Nanobody design against a RusA family endodeoxyribonuclease

The surface covered by this nanobody ran from a helix and its adjoining loop to a strand near the target's C terminus, and took in part of the N-terminal segment. The target was a RusA family crossover junction endodeoxyribonuclease from Mycobacteriales, possibly a single domain of it. Every structure and verdict on binding here was computed, and none was measured.

The target sequence: MAAFAAMAGRPIFTGAIDVTLNFVLPRPKSTPKTRTPAATKRPDLDKLERACLDALTNVVFGDDSQVISLTGYKRIAQIGETAGVHIQIEADA

The starting nanobody: QVQLVESGGGLVQAGGSLRLSCAASRSMSNILKIGWYRQAPGKQRELVADITNYGETRYADSVKGRFTIARDNAKNTAYLQMNSLKPEDTAVYYCNALEYDGSLYLLWGQGTQVTVSS

Backbone model:
Amino acid sequence: MAAFAAMAGRPIFTGAIDVTLNFVLPRPKSTPKTRTPAATKRPDLDKLERACLDALTNVVFGDDSQVISLTGYKRIAQIGETAGVHIQIEADA
Amino acid sequence: QVQLVESGGGLVQAGGSLRLSCAASRSMSNILKIGWYRQAPGKQRELVADITNYGETRYADSVKGRFTIARDNAKNTAYLQMNSLKPEDTAVYYCNALEYDGSLYLLWGQGTQVTVSS
């Protein structure tokens, strides 16, 4: 994964990019205390991906049309694990 | 990773105002974008407003002219001023931040309820 730098006033990537998104979803209250089930309920992975790309726009890249490869995974957070999305972005030469 | 704590939600009459706060657990210098999404029962979560580390703002069309987002880096807090509230603004409001601290993370708060009575 290429390292990111905070870039005041402009997007970091101007060309084609490959994006990998690892969604760690909050545990539902009904989830067993001793096991972590697969994330087979809403929200749908494709909706999560759209929301994430929107959040990256005008910060990391200028237009989501620059994304030529998108790989997404979703899972339920382990007990004690912070929910969130880990994002990897690389220039596609 | 930064942790986000929302506050300022509650019950308010239509036409009233609320100010939401999102306090970050550490310096906002690493937060590239911070803002709010909302989700009403039976609806999808939607962007309300966000602000980048260089001051660019976005607003949902439904809130333009009524809501104002700001960030106060000295206080590690983002604010959403909500004026002229309508019953359709009733939702759980979630703070959201894009953080870079060697890795890039998109993080959410736990949510605060806003209820606007007619």

Numbering ran sequentially along each chain, with no antibody scheme. At the outset, the binder's CDR3 lay along the target strand, with Leu104 and Leu106 making backbone hydrogen bonds to Ile87 and Val85. The binder's Leu32, Lys33 and Leu98 gathered around the target's Val59. Each candidate was made from the best design so far, the incumbent, and compared with it. All mutations were in the binder.

Isoleucine in place of Leu106 was predicted to be deleterious. The leucine had rested against the target's Cys52, Ala55 and Val85, whereas the candidate could not be placed with confidence. Branching next to the backbone may have suited this spot poorly, though no reliable structure could show it. The starting design stayed.

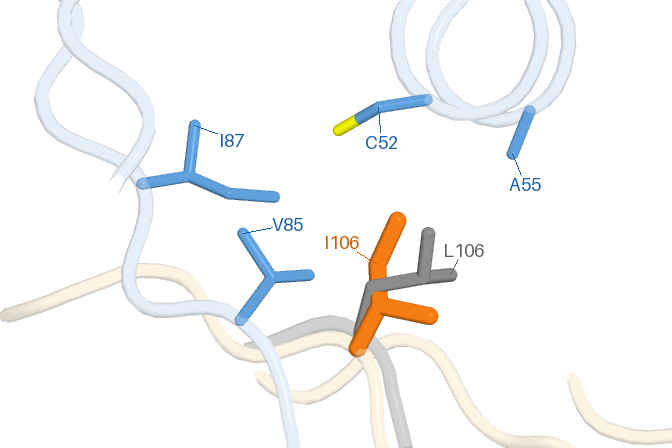
Isoleucine in place of Leu106 near the target's Cys52, Ala55 and Val85, with the old side chain gray, the new one orange and target residues blue. Dashes in these pictures mark polar contacts in a single prediction; the text counts only contacts that most of the models share.

Leucine in place of Glu56, with tryptophan in place of Tyr105, was expected to give a much stronger binder. The tyrosine had lain against the target's His86, and the broader indole also covered Gly84 and Val85. In CDR2, the glutamate had only grazed the target's Asn58, and the leucine found no lasting partner. Wider coverage of the strand was a plausible cause, though the two mutations were not separated. This became the incumbent.

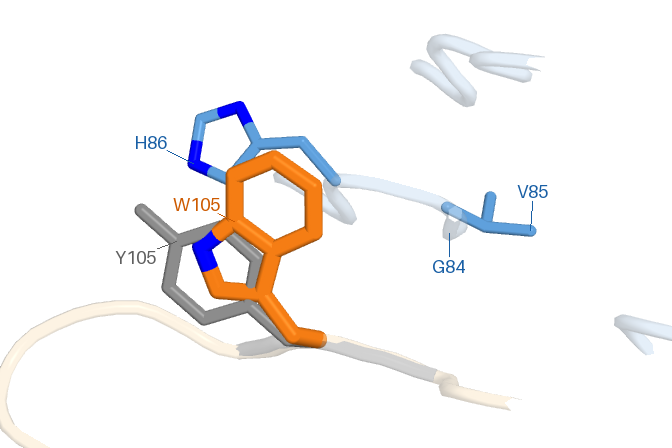
Tryptophan in place of Tyr105, beside the target's Gly84, Val85 and His86.

Valine in place of Asn53 and lysine in place of Leu106 were predicted to destabilize the complex severely. The lysine kept the backbone bond to the target's Val85 but lost Cys52, and its charge probably fitted badly among nonpolar neighbors. The valine made no consistent contact, and the binder's Tyr54 lost its hydrogen bond to the target's Asn58. Both mutations were dropped.

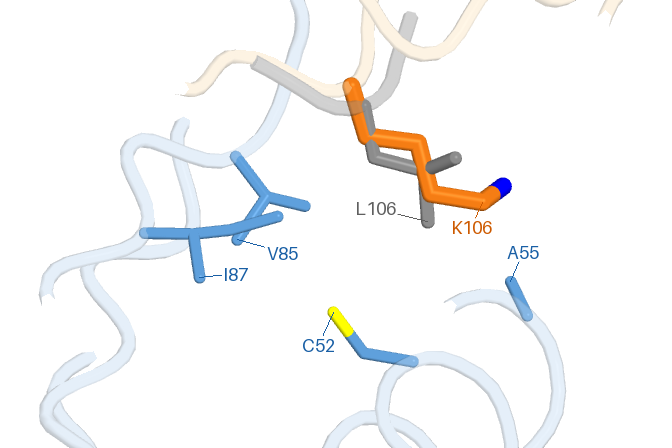
Lysine in place of Leu106, with the target's Cys52, Ala55, Val85 and Ile87.

Methionine in place of Leu98 was predicted to be beneficial. It kept the leucine's contacts with the target's Leu56 and Val59 and added Ala55, although the binder's Leu106 drew away from Cys52. A longer, flexible side chain seemed to follow the helix surface more closely. The methionine was carried forward.

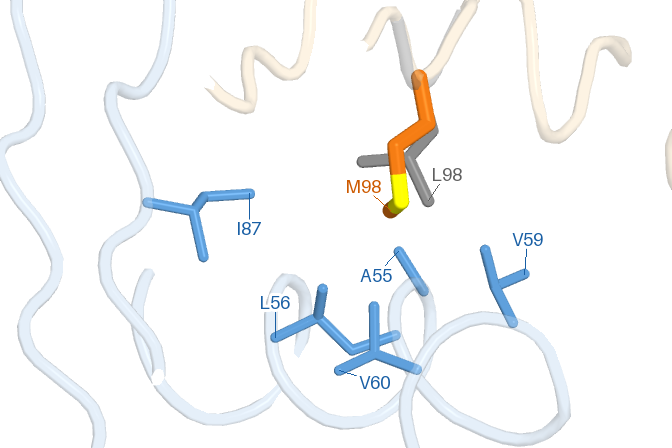
Methionine in place of Leu98, near the target's Ala55, Leu56 and Val59.

With leucine in place of Met98 and phenylalanine in place of Trp105, the next candidate was expected to be a weaker binder. The phenylalanine kept the tryptophan's partners and added the target's Thr82, while position 98 gave up Ala55. Since methionine had already outperformed leucine there, the reversal could have explained the decline. The incumbent held.

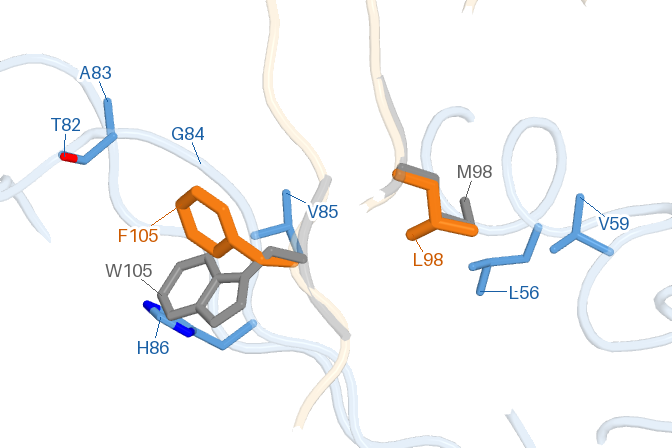
Leucine in place of Met98 and phenylalanine in place of Trp105, with the target's Leu56, Val59 and Thr82 through His86.

Leucine in place of Tyr100 was predicted to destabilize the complex. Neither side chain touched the target consistently in these models, and the binder's Ser103 even gained a hydrogen bond to the target's His86. The contacts did not explain the result, and the tyrosine stayed.

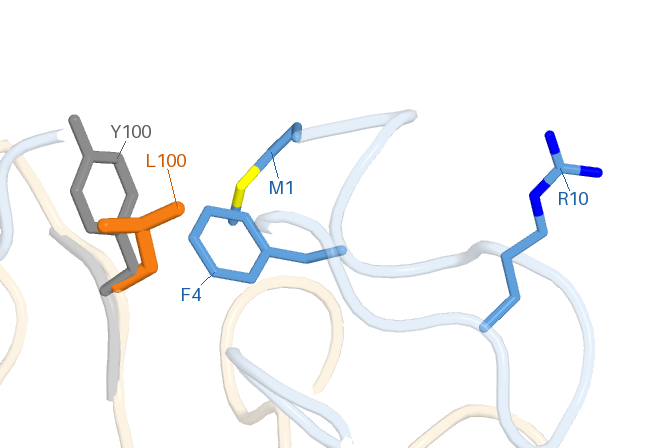
Leucine in place of Tyr100, with the target's Met1, Phe4 and Arg10.

Lysine in place of Arg58, together with aspartate in place of Trp105, was predicted to be strongly deleterious. The aspartate hydrogen-bonded to the target's His86 but gave up the indole's packing along the strand, and the lysine lost the arginine's faint touch on the helix. A polar bond was probably a poor exchange for a broad ring. Neither mutation was kept.

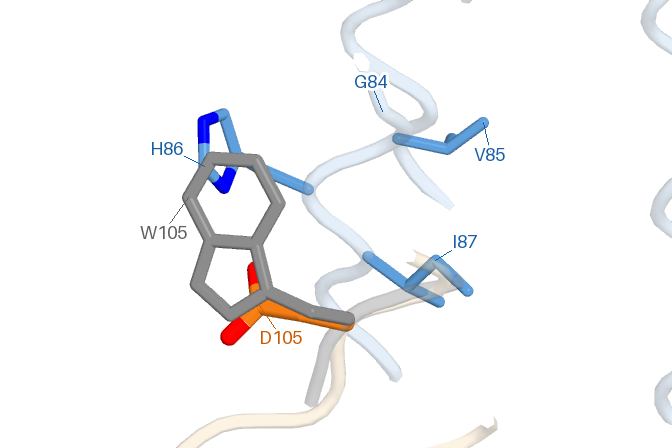
Aspartate in place of Trp105, beside the target's Gly84, Val85 and His86.

A much weaker binder was expected from tyrosine in place of both Met98 and Leu104. The methionine had packed against the target helix and the leucine against Ile87, but the candidate had no trustworthy bound arrangement. One or both rings may have been too bulky. The incumbent was unchanged.

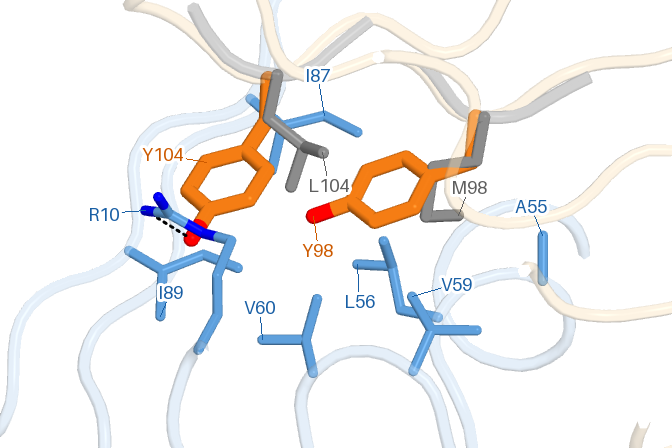
Tyrosine in place of Met98 and Leu104, near the target's Ala55, Leu56, Val59 and Ile87.

Tyrosine in place of Asn53 and serine in place of Tyr100 were predicted to be deleterious. Where the asparagine had only skimmed the target's N-terminal segment, the new ring packed against Ala5 and Met7 and hydrogen-bonded to the Met7 backbone. Position 100 had no regular partner before or after. These contacts offered no reason for the setback, and the pair was discarded.

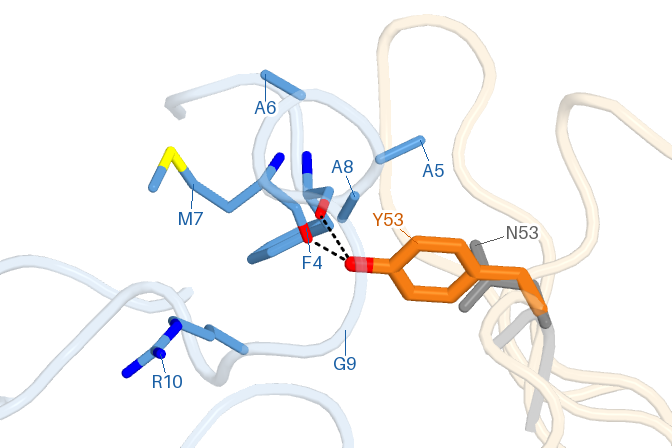
Tyrosine in place of Asn53, along the target's Phe4 through Arg10.

Glutamate in place of Ser103, with methionine in place of Leu106, was predicted to stabilize the complex. The serine had hardly reached the target's His86, while the longer glutamate packed against it and accepted a hydrogen bond. The methionine kept the target's Ala55 and Val85, backbone bond included, and extended to Ile87. Either could have helped, and both entered the new incumbent.

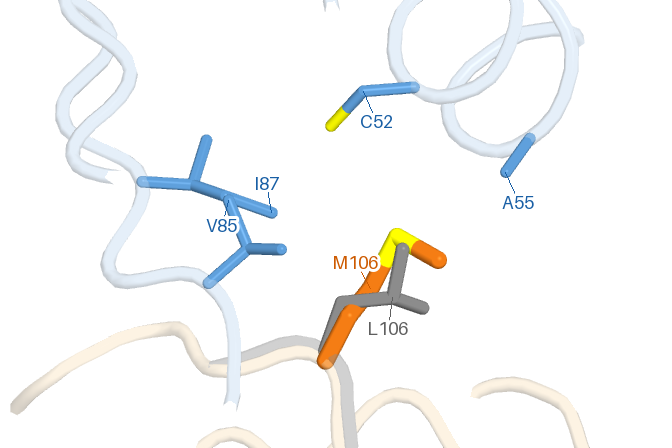
Methionine in place of Leu106, with the target's Cys52, Ala55, Val85 and Ile87.

Leucine in place of Trp105 was expected to make a weaker binder. It held on to the target's His86 but left Gly84 and Val85 uncovered. As a lone mutation, it showed that tryptophan was preferred here, probably because a flat ring could lie over the exposed backbone at the glycine. The tryptophan stayed.

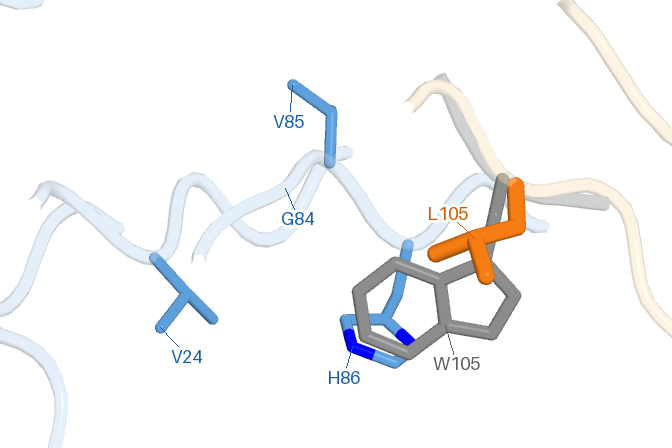
Leucine in place of Trp105, with the target's Val24, Gly84, Val85 and His86.

Tryptophan in place of Thr52 and tyrosine in place of Met106 were predicted to destabilize the complex greatly. The tryptophan packed against the target's Val59, which the threonine had only brushed, and the tyrosine lost Ile87. The whole nanobody shifted, and its Lys33 and Tyr54 lost their hydrogen bonds to the target's Ala55 and Asn58. The added bulk may have pried it out of position, and the incumbent remained.

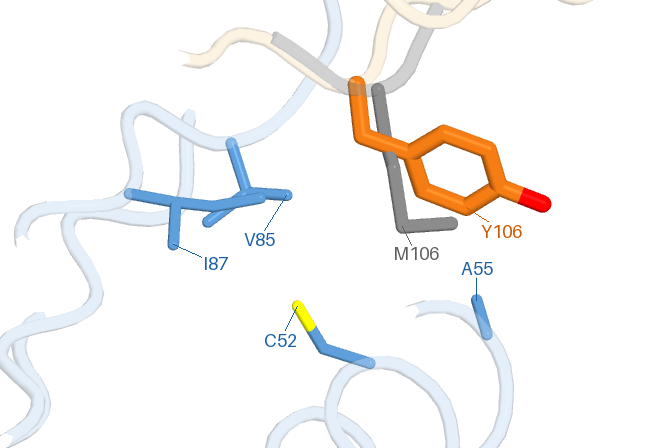
Tyrosine in place of Met106, near the target's Cys52, Ala55, Val85 and Ile87.

Asparagine in place of Tyr100, with phenylalanine in place of Trp105, was predicted to be neutral. The incumbent's tyrosine now packed against the target's Phe4, a contact the asparagine lacked. The phenylalanine again spanned Gly84 through His86 and reached Thr82. Both mutations may have been harmless, or their effects may have canceled. With no gain, the incumbent stood.

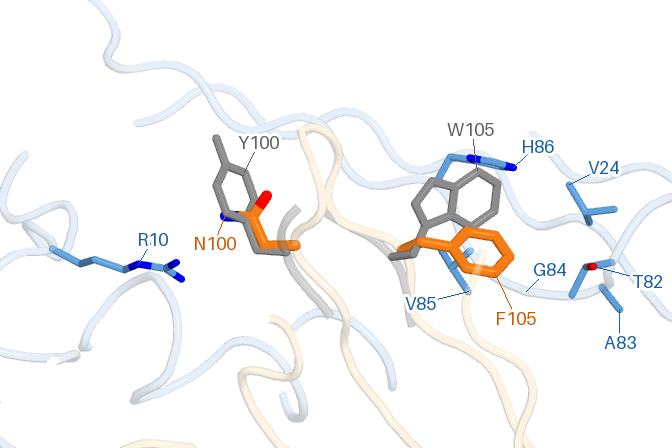
Asparagine in place of Tyr100 and phenylalanine in place of Trp105, with the target's Arg10 and Thr82 through His86.

Phenylalanine in place of Leu32 and glycine in place of Tyr100 were expected to yield a far weaker binder. The CDR1 ring kept the target's Val59 and added Phe4 and Met7, while the glycine scarcely met Phe4. Glycine might have loosened CDR3, but the contacts alone did not account for so large a drop. The candidate was set aside.

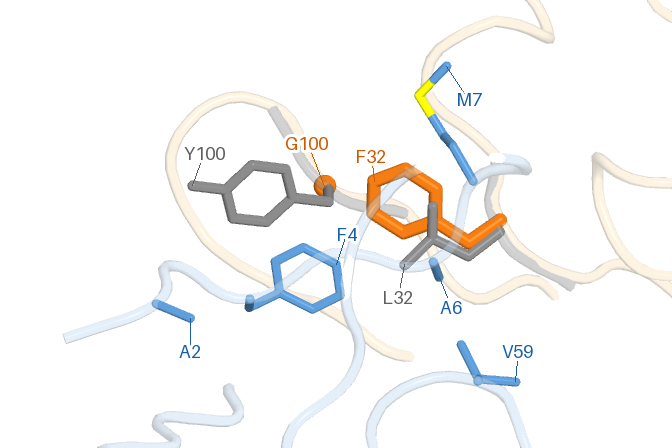
Phenylalanine in place of Leu32 and glycine in place of Tyr100, near the target's Phe4, Met7 and Val59.

Serine in place of Asn30, with glycine in place of the binder's Leu56, was predicted to be deleterious. Position 30 had no stable contact either way. The leucine, by now resting on the target's Asn58, had a contact that glycine could not supply, and the binder's Tyr54 also lost its bond to that residue. A looser CDR2 was a possible cause, and neither mutation was adopted.

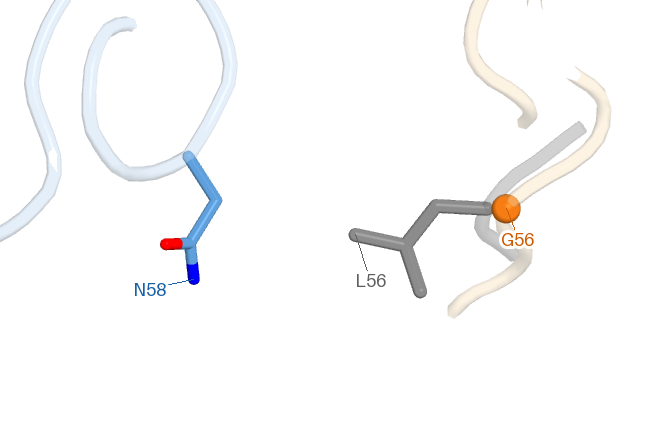
Glycine in place of the binder's Leu56, beside the target's Asn58.

Tyrosine in place of Trp105 and leucine in place of Met106, both returns to starting residues, were predicted to destabilize the complex markedly. The tyrosine touched only the target's His86, the leucine lost Ala55 and Ile87, and the binder's Glu103 lost its hydrogen bond to His86. Thinner packing along the strand was the likely cost, and the incumbent stayed.

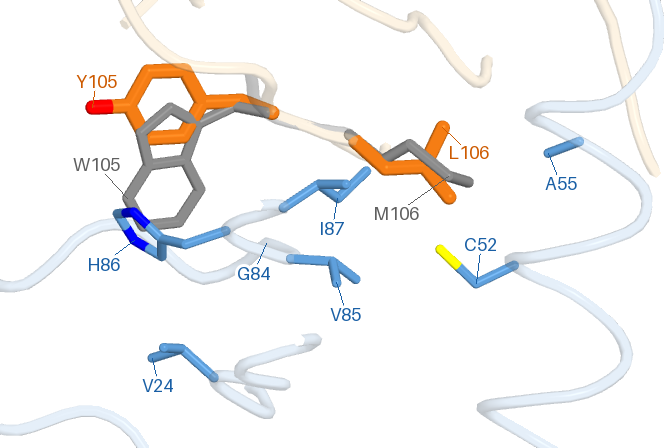
Tyrosine in place of Trp105 and leucine in place of Met106, with the target's Ala55 and Gly84 through Ile87.

That incumbent, carrying Leu56, Met98, Glu103, Trp105 and Met106, was the best design overall. It had a confidently modeled interface and was expected to be a much stronger binder than the start.

Its sequence: QVQLVESGGGLVQAGGSLRLSCAASRSMSNILKIGWYRQAPGKQRELVADITNYGLTRYADSVKGRFTIARDNAKNTAYLQMNSLKPEDTAVYYCNAMEYDGELWMLWGQGTQVTVSS

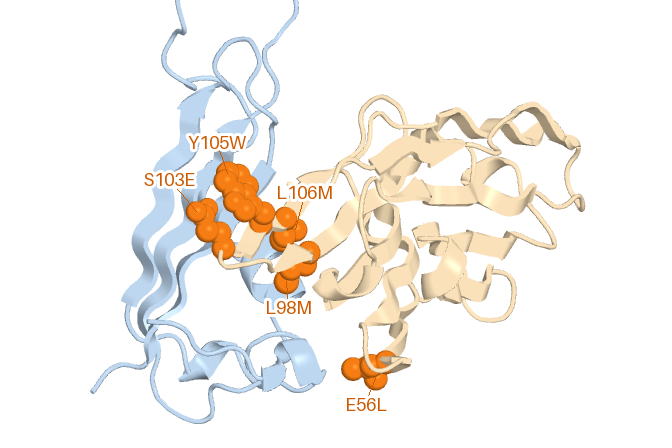
The final complex, with the target pale blue, the binder pale orange and side chains that differ from the start as orange spheres.

For this target, the predictions favored a CDR3 paired with the strand, through backbone bonds from the binder's positions 104 and 106 to Ile87 and Val85. They favored flexible, nonpolar side chains facing the helix: methionine at 98, which was tested alone, and methionine at 106, which arrived together with a glutamate at 103 that engaged the target's His86. Position 105 did best with a broad hydrophobic ring across the target's Gly84 through His86, tryptophan or possibly phenylalanine. The best design also kept its Leu32 and Lys33 against the target's Val59, its Tyr54 and Leu56 at the target's Asn58, and its Tyr100 near the target's Phe4.

The predictions argued against isoleucine at 106 and leucine at 100 or 105. Less certainly, since these came in pairs, they argued against lysine or tyrosine at 106, aspartate or tyrosine at 105, large rings at 52, 98 or 104, and glycine at 56 or 100. Candidates that reached further onto the target's N-terminal segment with new rings brought no predicted benefit.